The surface our binder covers has two parts: a pair of helices displaying aromatic and charged side chains, and beside them two short strands joined by a turn. It belongs to prefoldin subunit alpha from Heimdallarchaeum.

Here is the target: MASNKPQIGQEELSKLLYSAQQLEQQAGQYQKQLEVFQSYLADMNNAEKAMKELKNISDEKNILVPIGAGNFIHASVKKTEKVISSLGAGVHAEILIDQALANIEKRKTDVNNQISQVQASYNQVIERLKEIDSFVRMIQQG

And here is our starting point, an 89-residue minibinder: NVLDSLIDAMKSLVEEVLEDGDDDDIDDAIEYFLALERRAIRSLVGDDDDDDDDDDIVDVDEDDVDELLDFLFNIEIYIDILRIRKKSQ

The two are predicted to dock like this:
């Protein structure tokens, strides 16, 4: 007789284990979101670096443009005040480089806020999973 | 800030769909955000008829594009989150 051991029925144990499975799936979703957000930051850092280099062009600069399979062509970039930015839905706009740089900073802030929120949610899921694991281990020690 | 409030509302919708939605709810949310994206772009660049002489590059007011670029970027984020969920199922 387990007089001081917590008792849990088969149905209640099944519900708990199902919850743990759902939490594991949720944790996986958060990890995938974090990977996408980190990719956004990397892309934004690369674009920011390129735009700052464009601002430093005094007249014209020769560059190499990748065309795939390890091949490049020569191109020249003239000094410019504007870049072409995607708005979405296949539509683009020509905007000032300084405005594009300011927008990148706003986007970085938004993505970092999302990362913080998702990371907090992920940590909560992990702590809940640890609680379930500890409880299941306690019941199984008998 | 109205756009920040709309972004927060969009976030809440996505969280609700991810928590309780099935595949059809996820698809509906994606279509809602795609339609919202089109409407926001239309408000920025005006009504564009099916004129094949137009480029996909439009002129926009500097002040208008700054606020809407951030809003449009958040729409794209939420679409990507919903698509990640759909691929996992």
């Amino acid at each position: 007789m387990a007089s001081n051991k917590p008792q849990i029925g088969q149905e209640e144990l099944s519900k708990l284990l199902y919850s743990a499975q759902q939490l594991e799936q949720q944790a996986g979703q958060y990890q995938k979101q974090l990977e996408v957000f980190q990719s956004y930051l990397a892309d934004m850092n690369n674009a920011e670096k390129a735009m700052k280099e464009l601002k430093n062009i005094s007249d014209e600069k020769n560059i190499l443009v990748p065309i795939g399979a390890g091949n490049f062509i020569h191109a020249s970039v003239k000094k410019t005040e504007k870049v072409i930015s995607s708005l979405g839905a296949g539509v683009h706009a020509e905007i000032l480089i300084d405005q594009a740089l300011a927008n990148i900073e706003k986007r970085k802030t938004d993505v970092n806020n999302q990362i913080s929120q998702v990371q907090a949610s992920y940590n909560q899921v992990i702590e809940r999973l640890k609680e379930i694991d500890s409880f299941v281990r306690m019941i199984q020690q008998g | 800030n109205v756009l920040d409030s709309l972004i927060d509302a969009m976030k809440s919708l996505v969280e609700e769909v991810l928590e309780d939605g099935d595949d059809d709810d996820i698809d509906d949310a994606i279509e809602y955000f795609l339609a919202l994206e089109r409407r926001a772009i239309r408000s920025l660049v005006g009504d564009d008829d099916d004129d094949d002489d137009d480029d996909d590059i439009v002129d926009v007011d500097e002040d208008d594009v700054d606020e809407l670029l951030d809003f449009l970027f958040n729409i794209e984020i939420y679409i990507d989150i919903l698509r990640i969920r759909k691929k996992s199922q």

Every structure and every effect on binding that we discuss is computed, not measured. Each variant makes one or two replacements in the working design, the best binder so far, and is compared with it.

## I81L

We begin on the binder's third helix, where I81 rests against the target's Q33 and F37. The replacement I81L is predicted to improve binding, so it enters the working design.

Leucine keeps both neighbours and also reaches the target's V36. Its branch lies farther from the backbone, which probably suits this nonpolar patch. Elsewhere, binder D70 gains a salt bridge to target K106.

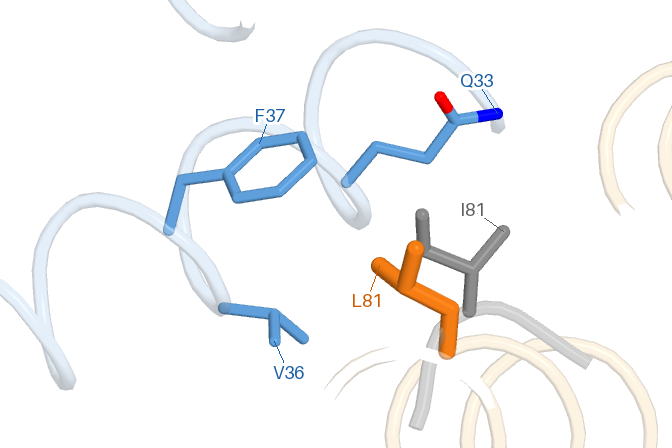
I81L beside target Q33, V36 and F37, with the old side chain gray, the new one orange and target residues blue. Here and below, any dashes link polar atoms that lie close in one sampled model; the text counts only contacts that most of the models share.

## I77L+R85K

On the same helix, I77 lies against the target's F37 and Y40, and R85 against its Q29. The variant I77L+R85K is superior by the score, and we carry both replacements forward.

L77 meets the same two rings, while K85 only grazes Q29. Binder D66 gains a hydrogen bond to target N103. Leucine may fit the rings better, but we cannot credit either replacement alone.

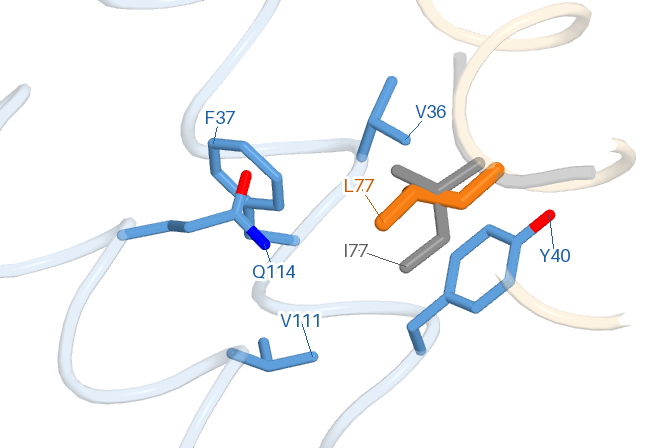
I77L with target V36, F37, Y40, V111 and Q114.

## D56V

Now to the binder's long loop, where D56 makes a backbone-to-backbone hydrogen bond with target H92. With D56V, predicted binding is about the same, and we keep aspartate.

Valine retains that bond and adds another to the backbone of target G90, though D66 loses its bond to N103. A main-chain pairing presumably cares little which side chain comes with it.

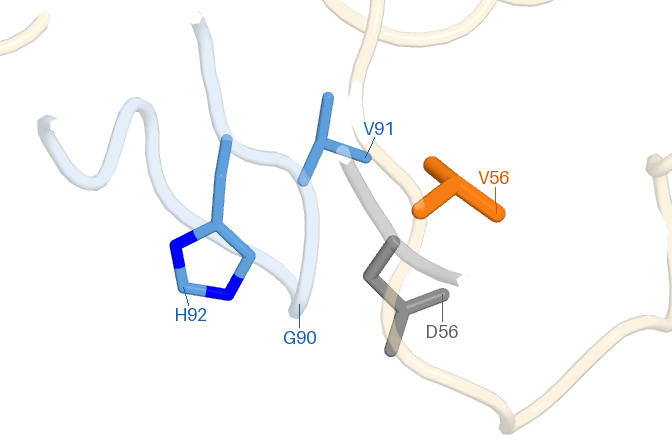
D56V with target G90, V91 and H92.

## D56Q+K85V

D56Q+K85V changes that same loop residue, paired with target H92, along with the lysine that skims target Q29. The score finds little difference, so neither replacement stays.

Q56 preserves the backbone pairing, and V85 settles against Q29. Both positions seem tolerant, although opposing effects could cancel.

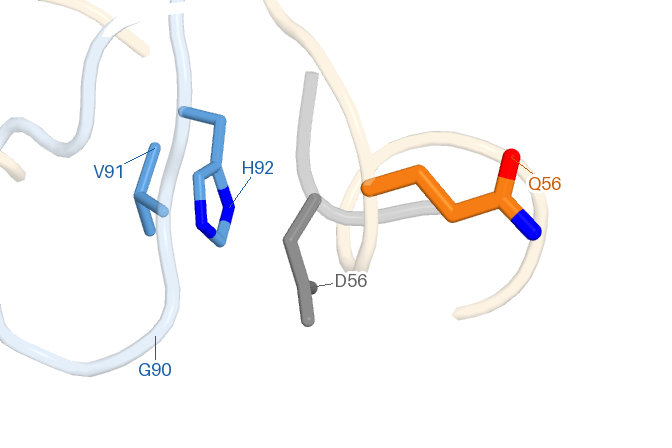
D56Q with target G90, V91 and H92.

## E62K

Near the start of the third helix, E62 touches target Q99 and hydrogen-bonds to it through the backbone. E62K reverses the charge. Predicted binding holds level, and the working design stands.

Lysine finds no lasting partner, while binder V58 gains a backbone bond to target E94. The glutamate's contact appears dispensable.

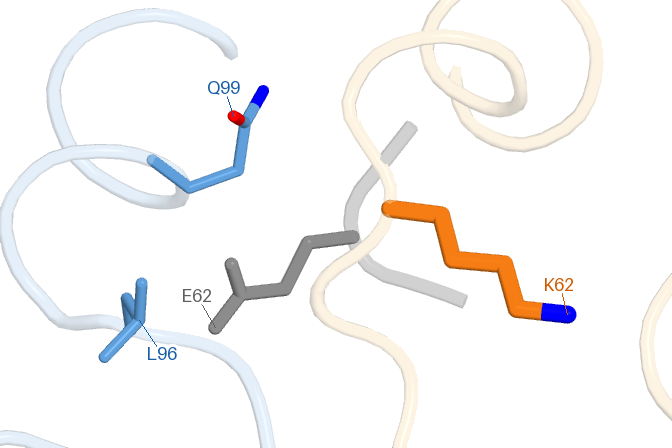
E62K with target L96 and Q99.

## E62M

E62M puts a nonpolar side chain in place of that glutamate beside target Q99. By the score, this variant is comparable, and E62 remains.

Methionine lies against the target's I95 and Q99, but binder L72 loses touch with target L87. With acidic, basic and nonpolar residues faring alike, position 62 probably contributes little.

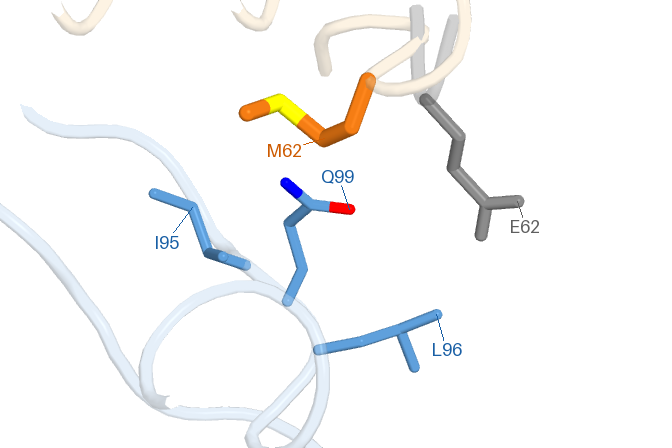
E62M with target I95, L96 and Q99.

## F73Q+N74H

In the middle of the third helix, F73 nestles among the target's Y40, M44, R107 and V111, while N74 just brushes R107. F73Q+N74H is predicted to impair binding severely, and we discard it.

No reliable bound arrangement emerges, so we have no new contacts to read. Putting a polar amide where a ring spanned both target helices is the likelier cause, but histidine may share the blame.

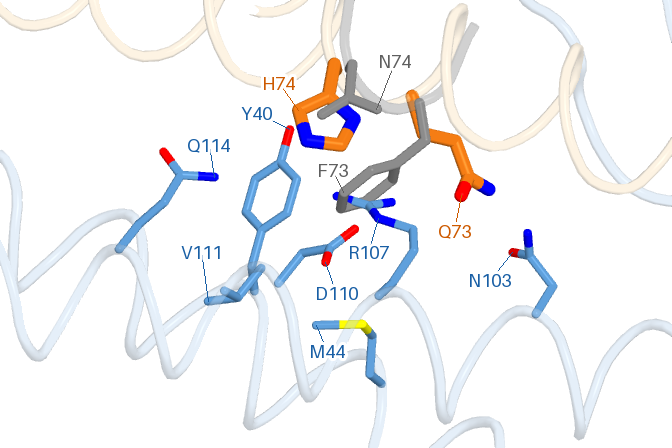
F73Q+N74H with target Y40, M44, N103, R107, D110, V111 and Q114.

## L77S

One turn along, L77 covers the target's F37 and Y40. L77S proves far inferior by the score, and leucine stays.

Again the binder cannot be placed with confidence. Serine is small and polar, and probably cannot supply the hydrocarbon surface that these two rings favor.

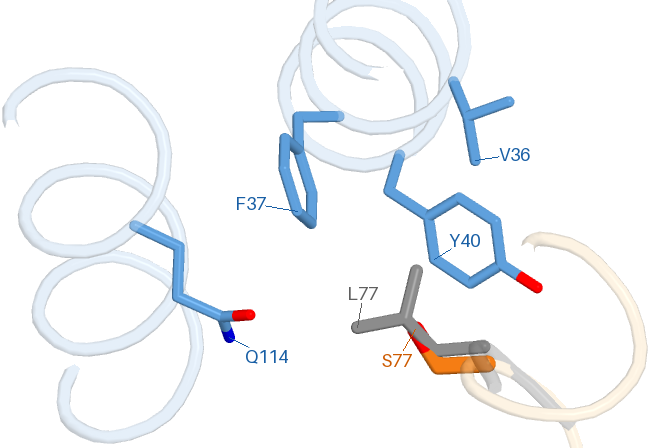
L77S, laid onto the working design's pose, with target V36, F37, Y40 and Q114.

## L72S

Binder L72, also on the third helix, leans on L87 in the target's strand. L72S is predicted to improve binding and joins the working design.

Serine still touches L87, and now binder L68 does too. The backbone of binder L69 gains a hydrogen bond to target R107, and D70 gains one to target N103. Perhaps a smaller side chain lets the helix seat itself more snugly.

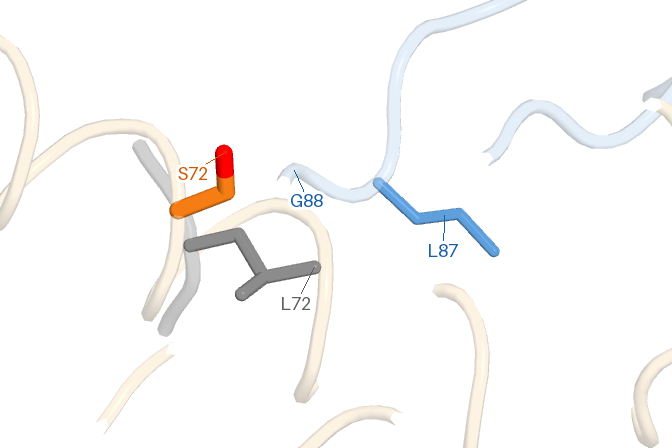
L72S with target L87 and G88.

## I57L

Back in the loop, I57 contacts the target's I84, H92 and A93. I57L leaves the score essentially unchanged, so we retain isoleucine.

Leucine meets the same three residues, suggesting that this strand surface accepts either branching pattern.

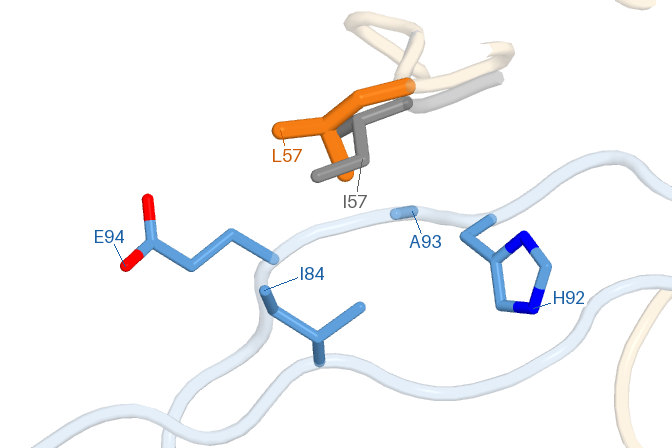
I57L with target I84, H92, A93 and E94.

## R38Q

On the binder's second helix, R38 makes only glancing contact with A89 in the target's turn. No real change in binding is predicted for R38Q, and it is set aside.

Glutamine is just as distant a neighbour to A89. So peripheral a position probably has little use for the charge.

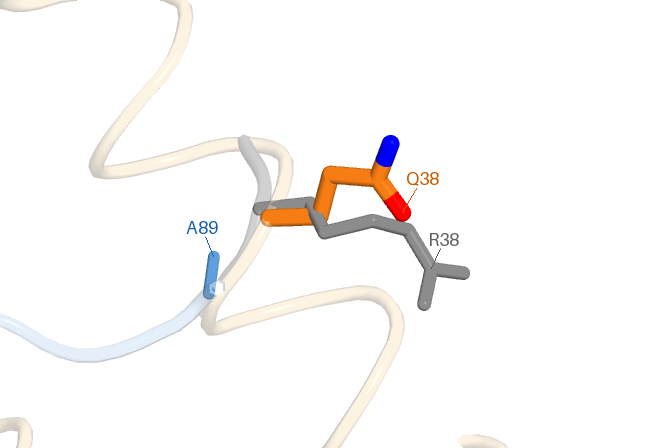
R38Q beside target A89.

## I41G

Nearby, I41 sits on the target's L87, G88 and V91, and I41G removes its side chain entirely. The variant scores about even with the working design, which keeps I41.

Glycine scarcely touches the target's A89 and V91. However, binder L44 now meets L87 and V91, and binder E37 meets A89, so the neighbours may be compensating.

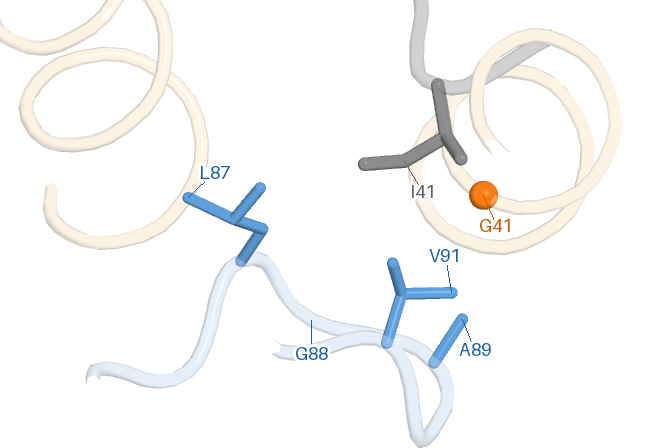
I41G with target L87, G88, A89 and V91.

## I57L+D61S

This variant pairs two loop replacements, I57L+D61S. I57 rests on the target's I84, H92 and A93, whereas D61 has no regular partner. Predicted binding is much the same, and we adopt neither.

L57 keeps H92 and A93 but loses target I84, and S61 also stays clear of the target. Since I57L alone is neutral, D61S probably matters little too.

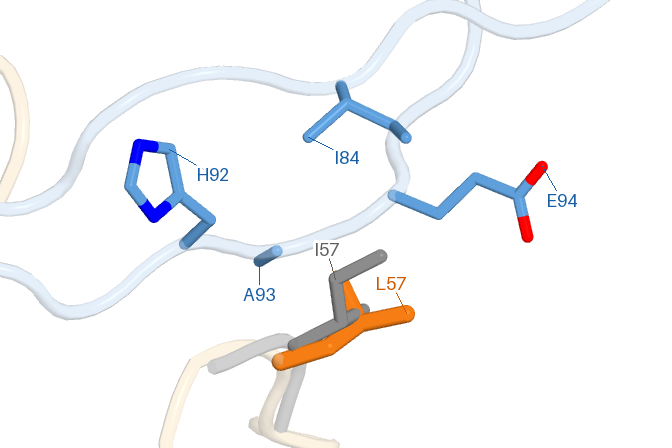
I57L with target I84, H92, A93 and E94.

## L69A

On the third helix, L69 touches the target's L87 and N103, and its backbone hydrogen-bonds to R107. L69A comes out neither superior nor inferior by the score, and L69 is retained.

Alanine makes only faint contact with the target's S86, L87 and R107, and D70 loses its bond to N103. The contacts do not explain why this costs so little.

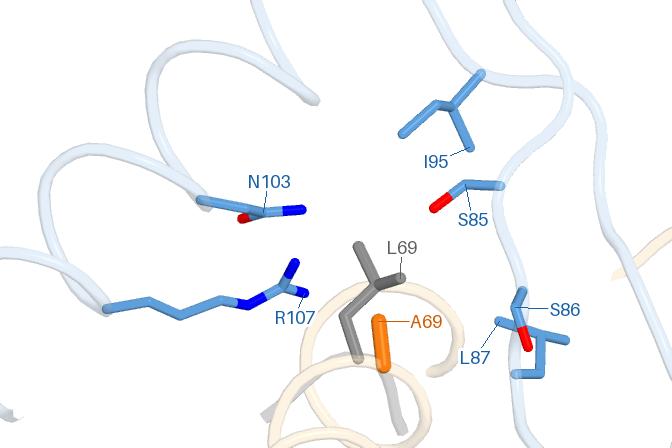
L69A with target S85, S86, L87, I95, N103 and R107.

## L77A

We return to L77, against the target's F37 and Y40, with L77A. A large impairment of binding is predicted, so leucine again stays.

Alanine touches Y40 but no longer reaches F37. Binder F73 also loses target M44, and binder E76 and D80 each lose a contact with Y40. Alanine is nonpolar and favors helices, so the shortcoming it shares with serine is probably size.

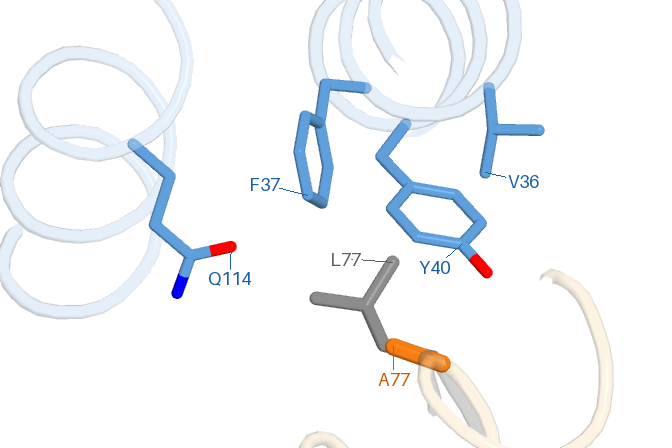
L77A with target V36, F37, Y40 and Q114.

## I41V+D66R

I41V+D66R alters the isoleucine over the target's L87, G88 and V91, and the aspartate now hydrogen-bonded to target Q99. The score is about level, and the working design is unchanged.

V41 contacts the target's G88, A89 and V91, while R66 only skirts Q99 and N103. Binder D70 loses its bond to N103 and sits near the like charge of target D110. These polar contacts seem to carry limited weight.

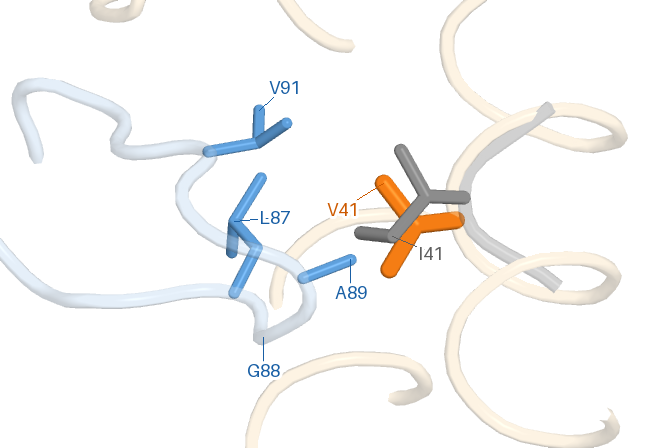
I41V with target L87, G88, A89 and V91.

## What this target wants

Our best design carries L72S+I77L+I81L+R85K. It is far superior to the start by the score, with a confidently predicted interface.

Its sequence is: NVLDSLIDAMKSLVEEVLEDGDDDDIDDAIEYFLALERRAIRSLVGDDDDDDDDDDIVDVDEDDVDELLDFSFNIELYIDLLRIKKKSQ

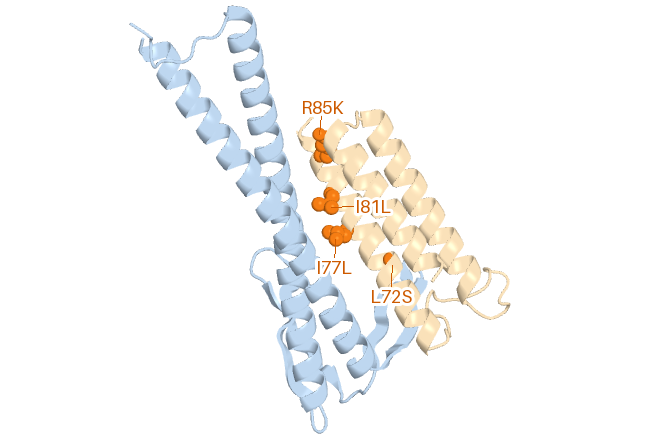
The final complex, with the target pale blue, the binder pale orange and side chains that differ from the start as orange spheres.

Above all, the predictions favor large nonpolar side chains on the binder's third helix, facing the target's V36, F37, Y40 and M44. That means leucine at 77 and 81, and probably phenylalanine at 73. At 72, next to target L87, they prefer the small serine to leucine.

Along the target's strands, the binder's loop pairs with H92 through the backbone, and the side chains tried at 56 and 57 do about equally well. Binder positions 38, 41, 62 and 69 also tolerate the replacements tried, and extra contacts alone do not guarantee a predicted gain.

The predictions argue against shrinking position 77 to serine or alanine, and against combining F73Q+N74H. They favor keeping the target's aromatic patch well covered.